User: Here is a nanobody designed against the bacterial addiction module toxin RelE.

Target sequence: MPKWEQAKVYNSFRLLAEFGTLLGMPHARHIQGKLWELRPGGVRLLYFTFENSQFVILHGFRKQTNQTPRLEIEIALRRVQELEET

Starting design: QVKLEESGGGSVQAGGSLRLSCAASGHTPFLYEMGWFRQVPGKEREGVARILVAFNIPWYADSVRDRFTISQDNAKNTVYLQMNSLKLEDTAIYYCTLSTIVVIGRDLGLGVWGQGTQVTVSS

Folding the sequences together gives this model.
Amino acid sequence: MPKWEQAKVYNSFRLLAEFGTLLGMPHARHIQGKLWELRPGGVRLLYFTFENSQFVILHGFRKQTNQTPRLEIEIALRRVQELEET
Amino acid sequence: QVKLEESGGGSVQAGGSLRLSCAASGHTPFLYEMGWFRQVPGKEREGVARILVAFNIPWYADSVRDRFTISQDNAKNTVYLQMNSLKLEDTAIYYCTLSTIVVIGRDLGLGVWGQGTQVTVSS
């Protein structure tokens, strides 16, 4: 992982921790329901709010297109269900 | 599934150093963290340090931030915890952990846990 990409991911995490649910484009995009997407560089990180102001990064992948592939969304949604069942 | 192989614990005098190692084997996804929790018997587990492997982003508990360093060797799928300036209160069982769920804010202790490695600091 190049250092410039690491720095962008780190900065996205800092922004998410600081701004929480107020964080939007260009840093975060709504996908569906409670599922959101951080967009550092060529990396996409699917997350949701867990237990009031906790943000859980469920799944990560490299951008291939402008749209988030359905397979990646389904992986993240399955992990949401697993967390909510505990 | 994923297995964790821990090494490096032991006994040391206060002010000394130890290095813990943890090697992961099996399939790991793109996004995961490795790190350590520790537990003094009779007390709650506490997060010590962890690293988001793909991005090389570390996190440290306040109590260890200036004394411990977490690092990785991606070729070996291994993370290391360099523990310097050890104190009596660092005595605990240290558990290597691997989690595919990354929490922003606090460490939930999710995922796979190793067998544990005793670290004992004496005066």
């Amino acid at each position: 992982m190049p250092k410039w990409e690491q720095a962008k991911v780190y900065n996205s995490f800092r922004l998410l921790a600081e701004f929480g649910t107020l964080l939007g484009m260009p840093h975060a995009r709504h996908i569906q329901g409670k599922l959101w997407e951080l967009r550092p560089g060529g990396v996409r990180l699917l997350y949701f709010t867990f237990e009031n102001s906790q943000f859980v990064i469920l799944h990560g992948f490299r951008k291939q297109t402008n749209q988030t592939p359905r397979l990646e969304i389904e992986i993240a949604l399955r992990r949401v269900q697993e967390l909510e069942e505990t | 599934q994923v297995k964790l192989e821990e090494s490096g614990g032991g006994s040391v005098q206060a002010g000394g150093s130890l290095r813990l190692s943890c090697a992961a084997s099996g399939h790991t996804p793109f996004l995961y963290e490795m790190g350590w929790f520790r537990q003094v018997p009779g007390k709650e587990r506490e997060g010590v340090a962890r690293i988001l492997v793909a991005f090389n982003i570390p996190w440290y508990a306040d109590s260890v931030r200036d004394r411990f360093t977490i690092s990785q060797d991606n070729a070996k799928n291994t993370v290391y915890l360099q523990m310097n300036s050890l104190k009596l209160e660092d005595t605990a069982i240290y558990y290597c952990t691997l989690s595919t769920i990354v929490v922003i804010g606090r460490d939930l202790g999710l995922g796979v846990w190793g067998q544990g490695t005793q670290v004992t600091v004496s005066s």

How does it sit on the target?

Model: Positions here run sequentially along each chain, without antibody numbering. The binder covers a largely hydrophobic surface of strands and helices. In CDR1, F30 lies against target G60 and F61, and L31 against target I57 and H59. In CDR2, L52, F55 and I57 cover a patch including target M1, V9, Y10, F13 and V43. CDR3 pairs with a target strand through backbone hydrogen bonds, from V102 to target I57 and from I104 to target F55.

All structures and binding effects here come from prediction, not laboratory measurement.

User: Binder N56, in CDR2, only grazes target Q6. Does N56P reduce binding?

Model: Yes, it is predicted to reduce it, so the starting design remains the running best. The candidate cannot be placed reliably on the target. With so little contact to lose, the likely cause is proline restricting the loop's backbone.

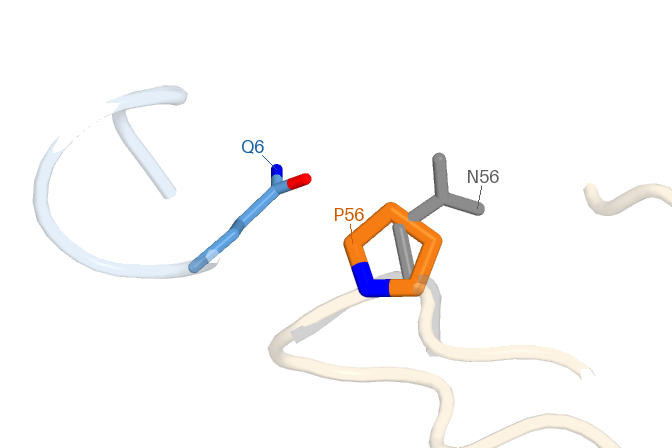
N56P near target Q6, with the candidate laid onto the earlier pose, the old side chain gray, the new one orange and target residues blue. Here and below, any dashes link polar atoms that lie close in one sampled model; the text goes by what most predictions agree on, which may be fewer bonds.

User: Binder I101, in CDR3, touches target L83. If I101F were made, would binding suffer?

Model: No, predicted binding would actually improve, and I101F enters the running best. The ring keeps target L83 and also reaches V56, L58, R79 and E82. It probably fills the space between strand and helix, meeting both hydrophobic residues and the carbon stems of charged ones.

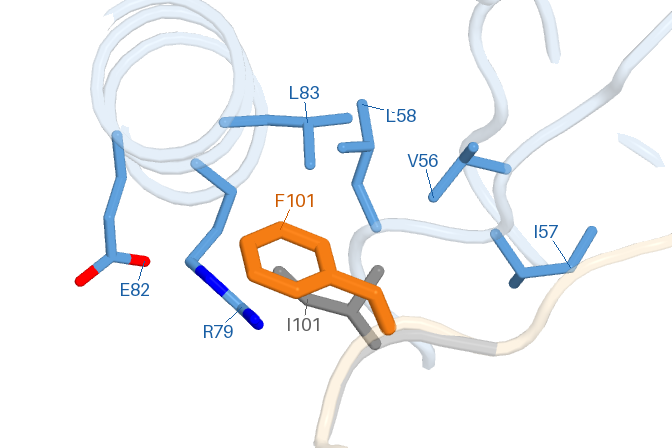
I101F with target V56, I57, L58, R79, E82 and L83.

User: Binder T100, also in CDR3, hydrogen bonds to target R79 through both backbone and side chain. Does T100S make the binder less effective?

Model: Yes, less effective in the prediction, so T100 stays. Only the backbone bond survives, though binder W59 gains contact with target F13. Serine still has a hydroxyl, but threonine's methyl may help hold that group in position.

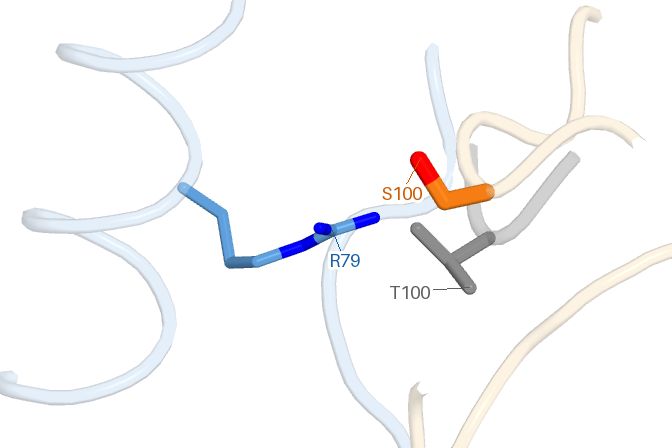
T100S with target R79.

User: Binder F101 spans target V56, L58, R79, E82 and L83. I wonder whether F101R makes this a weaker binder.

Model: Yes, a much weaker one by prediction, and F101 is kept. No dependable binding arrangement emerges. Arginine would bring a positive charge among hydrophobic side chains and close to target R79, which plausibly outweighs any attraction to E82.

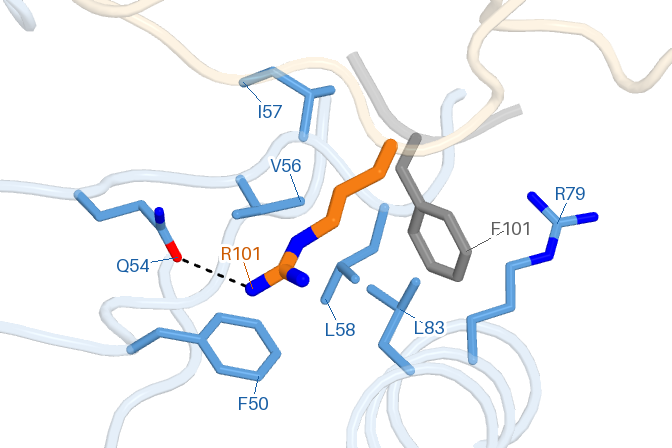
F101R with target F50, Q54, V56, I57, L58, R79 and L83.

User: Binder F30 rests against target G60, and T100 has its hydrogen bonds to R79. After F30W and T100V together, does binding go down?

Model: Yes, predicted binding goes down, and neither mutation is kept. W30 reaches target H59, G60 and R79, but V100 has no stable contact, and binder F101 loses target E82. Valine's lack of a hydroxyl fits the serine result, where a bond to R79 also disappears, but the tryptophan could share the blame.

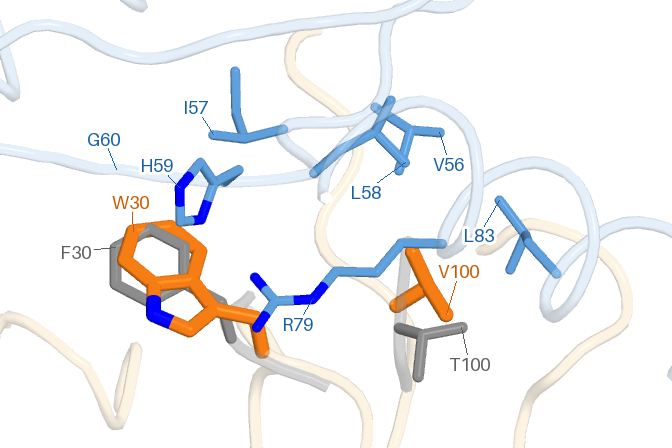
F30W and T100V near target H59, G60 and R79, with the old binder laid onto the new pose.

User: Binder F101 still bridges the target's strand at V56 and L58 and its helix at R79, E82 and L83. What happens with F101P?

Model: Modelled binding gets weaker, so the running best is unchanged. Proline touches only target V56 and L83. The hydrogen bonds from binder T100 to target R79 and from binder R106 to target Q54 also vanish, suggesting that it disturbs CDR3 as well as underfilling the site.

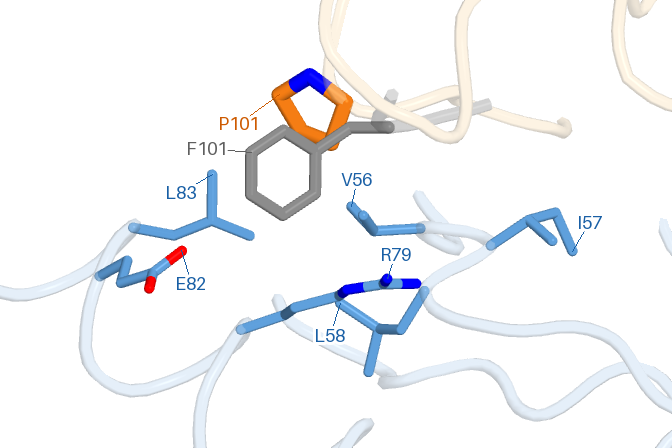
F101P with target V56, I57, L58, R79, E82 and L83.

User: Binder I104, in CDR3, contacts target F13, L16, A17 and I57, and its backbone bonds to target F55. Does I104V reduce binding?

Model: No, predicted binding holds about level, and the running best keeps I104. Valine preserves those contacts and the backbone bond, so isoleucine's extra carbon seems to add little.

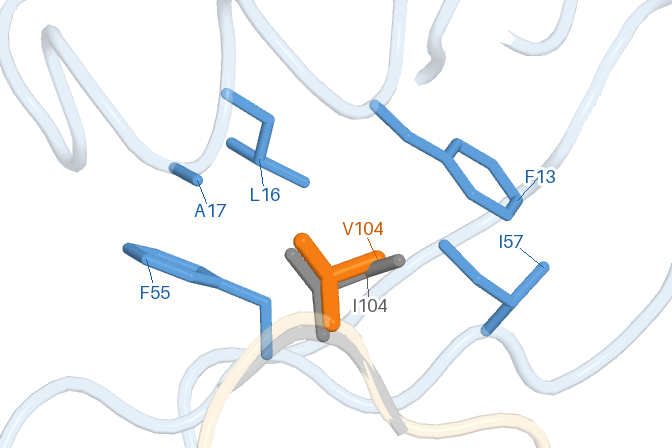
I104V with target F13, L16, A17, F55 and I57.

User: Binder F30 meets target G60, while binder F55 covers target M1, V9 and V43. If F30T and F55S were made together, would binding suffer?

Model: Yes, it is expected to suffer, and both phenylalanines stay. T30 makes no lasting contact, and S55 touches only target Q6. Small polar side chains probably leave hydrophobic surface uncovered, though this candidate cannot separate their effects.

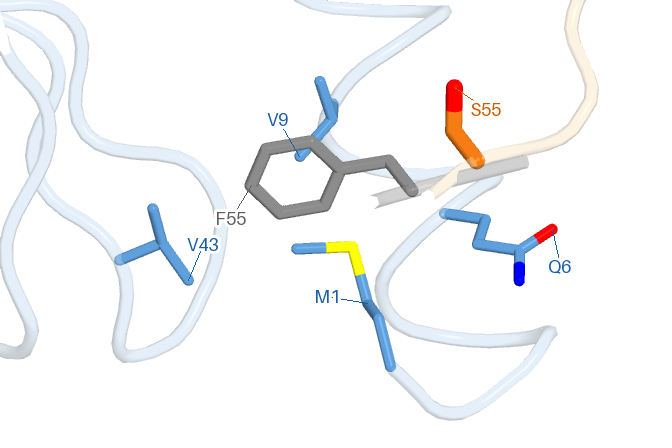
F55S, one of the paired mutations, with target M1, Q6, V9 and V43.

User: Binder L31, in CDR1, lies against target I57 and H59. Does L31I make the binder less effective?

Model: No, it is predicted to be more effective, and L31I joins I101F in the running best. I31 meets target L45 and G60 instead, and binder F30 picks up target F61. Branching closer to the backbone may seat CDR1 more snugly against the strands without changing its hydrophobic character.

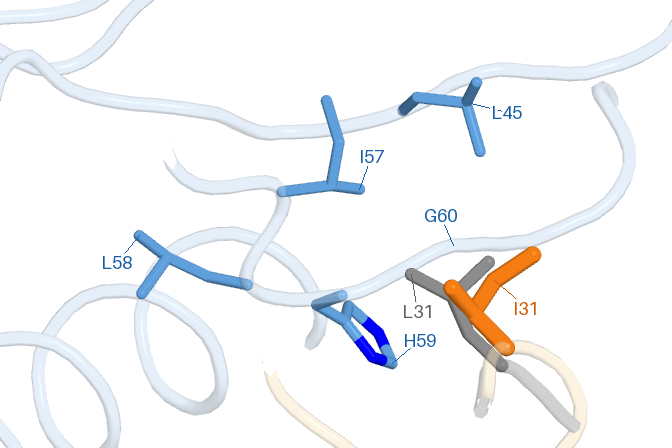
L31I with target L45, I57, L58, H59 and G60.

User: Binder I31 now touches target L45 and G60. Could you tell me whether I31N weakens binding?

Model: Yes, the predicted binding is far weaker, so I31 stays. Asparagine merely brushes target I57, L58 and H59. Binder F30 loses target F61, and binder F55 trades target V43 for L45. A polar amide seems a poor substitute for either leucine or isoleucine on this hydrophobic surface.

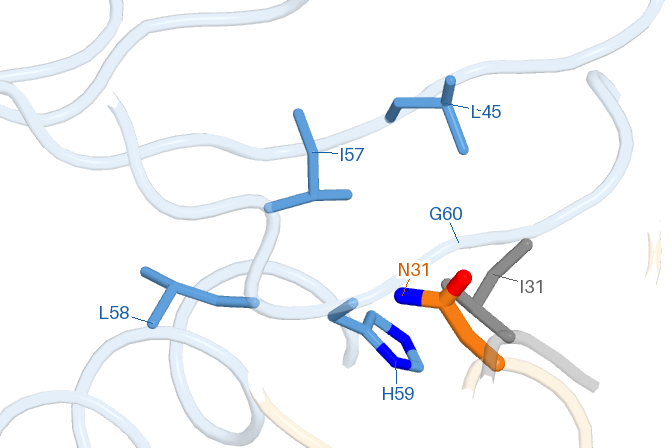
I31N with target L45, I57, L58, H59 and G60.

User: Binder V102, in CDR3, rests against target I57 and bonds to its backbone. After V102F, does binding drop?

Model: Yes, computed binding drops sharply, and V102 is retained. The ring keeps both interactions with target I57 and adds F13. However, binder F30 loses target F61, binder I31 loses target L45, and binder R106 loses its bond to target Q54. The extra bulk probably pushes other parts of the interface out of place.

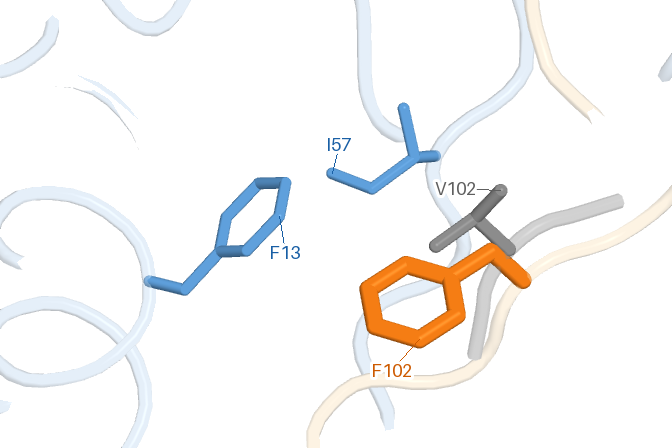
V102F with target F13 and I57.

User: What happens if binder F101, between target V56, L58, R79, E82 and L83, is changed by F101L?

Model: Predicted binding gets much weaker, and F101 stays. Leucine holds only target V56 and L83, binder T100 loses its side-chain bond to target R79, and CDR1 slips off target L45 and F61. Hydrophobicity alone appears insufficient without the ring's breadth, although the contacts do not explain why leucine costs more than proline.

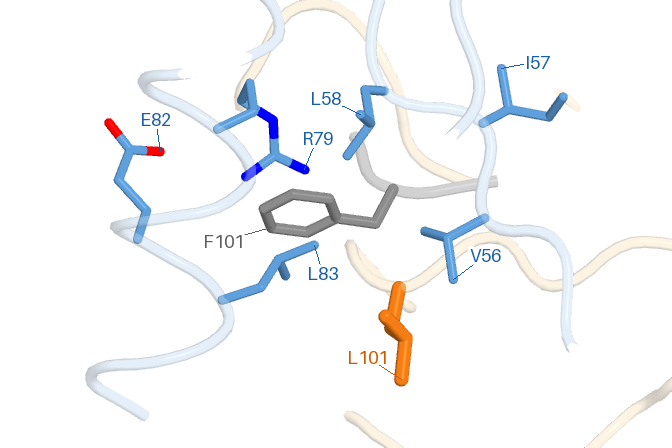
F101L with target V56, I57, L58, R79, E82 and L83.

User: In the running best, binder F55 contacts target M1, E5, V9 and V43. Does F55L reduce binding?

Model: Yes, the prediction is a large reduction, so the mutation is dropped. Leucine keeps target M1 and V9 but misses E5 and V43. It probably lacks the reach to cover the whole patch.

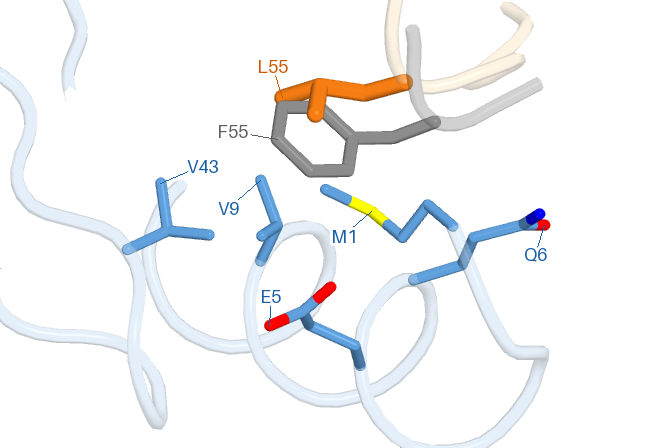
F55L with target M1, E5, Q6, V9 and V43.

User: With binder F55 on that same patch and F101 between the target's strand and helix, would binding suffer from F55Q plus F101M?

Model: Yes, modelled binding would suffer badly, and neither is carried forward. Q55 touches only target M1. M101 keeps most of the ring's partners but misses target E82, and binder T100 loses its backbone bond to target R79. Flexible chains may replace these rings poorly, but neither mutation is tested alone.

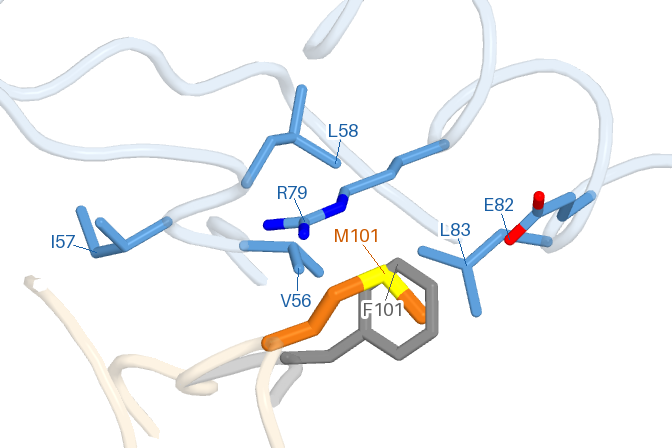
F101M, one of the paired mutations, with target V56, I57, L58, R79, E82 and L83.

User: Binder A54, in CDR2, just brushes target M1, and V103, in CDR3, lightly touches target Q54, F55 and V56. Do A54E and V103T together make the binder less effective?

Model: No, more effective in the prediction, and both enter the running best. E54 grazes target M1 and Q6, while T103 keeps the same light contacts. Nearby, binder V102 gains target F13, and binder I104 gains a backbone hydrogen bond to target Q54. Polar groups may suit these peripheral positions, but their own contacts do not explain the gain, and neither can be credited alone.

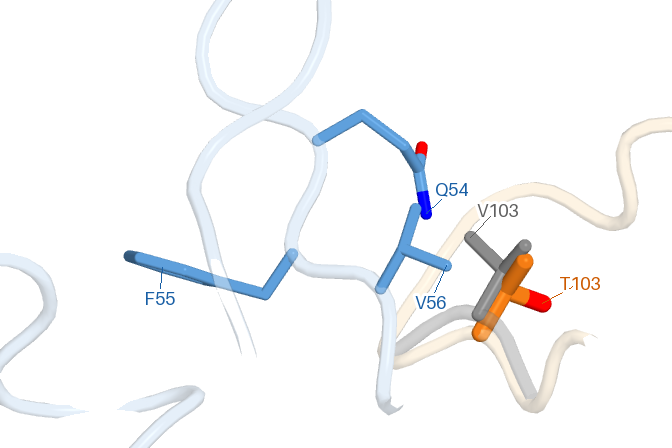
V103T, one of the paired mutations, with target Q54, F55 and V56.

User: Binder F55 now sits against target M1, V9 and V43. I wonder whether F55Y gives a weaker binder.

Model: Yes, weaker as predicted, so F55 stays. Tyrosine keeps target M1 and V9 but loses V43, and binder I104 and L108 lose their interactions with target Q54. The added hydroxyl may fit poorly in this hydrophobic patch and shift the binder.

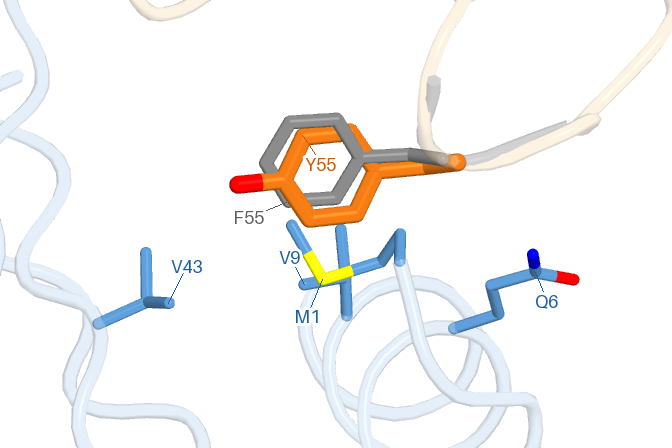
F55Y with target M1, Q6, V9 and V43.

User: Which design comes out best overall?

Model: The one carrying L31I, A54E, I101F and V103T. It is predicted to bind far better than the start, with a confidently modelled interface.

Final design: QVKLEESGGGSVQAGGSLRLSCAASGHTPFIYEMGWFRQVPGKEREGVARILVEFNIPWYADSVRDRFTISQDNAKNTVYLQMNSLKLEDTAIYYCTLSTFVTIGRDLGLGVWGQGTQVTVSS

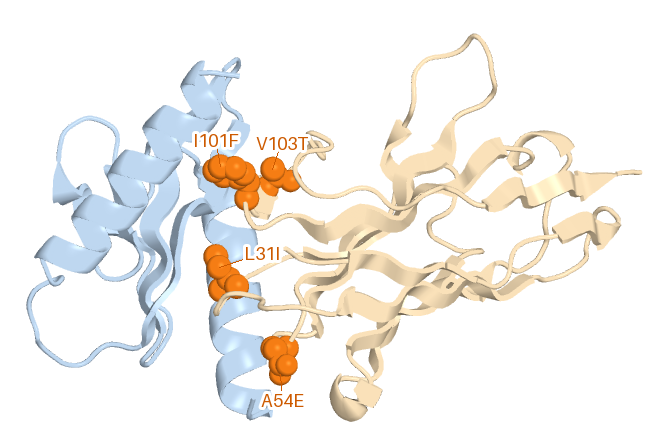
The final complex, with the target pale blue, the binder pale orange and the side chains that differ from the start as orange spheres.

User: What does this target want from a binder?

Model: The predictions favor closely fitted hydrophobic side chains around a CDR3 that pairs with the target's strand. In CDR3, they favor phenylalanine at 101 to bridge target V56, L58 and the helix around L83, threonine at 100 to bond with target R79, and compact valine at 102. Either isoleucine or valine suits 104, beside target F13 and A17.

In the other loops, they favor phenylalanine at binder 55 against target M1, V9 and V43, and isoleucine at 31 against target L45. Binder F30 stays by target G60 and F61, though it is never varied alone. At the edges, binder E54 and T103 are favored as a pair.

On the binder, the predictions argue against proline at 56 or 101, arginine or smaller side chains at 101, serine at 100, a bulky ring at 102, a polar amide at 31, and even leucine or tyrosine at 55.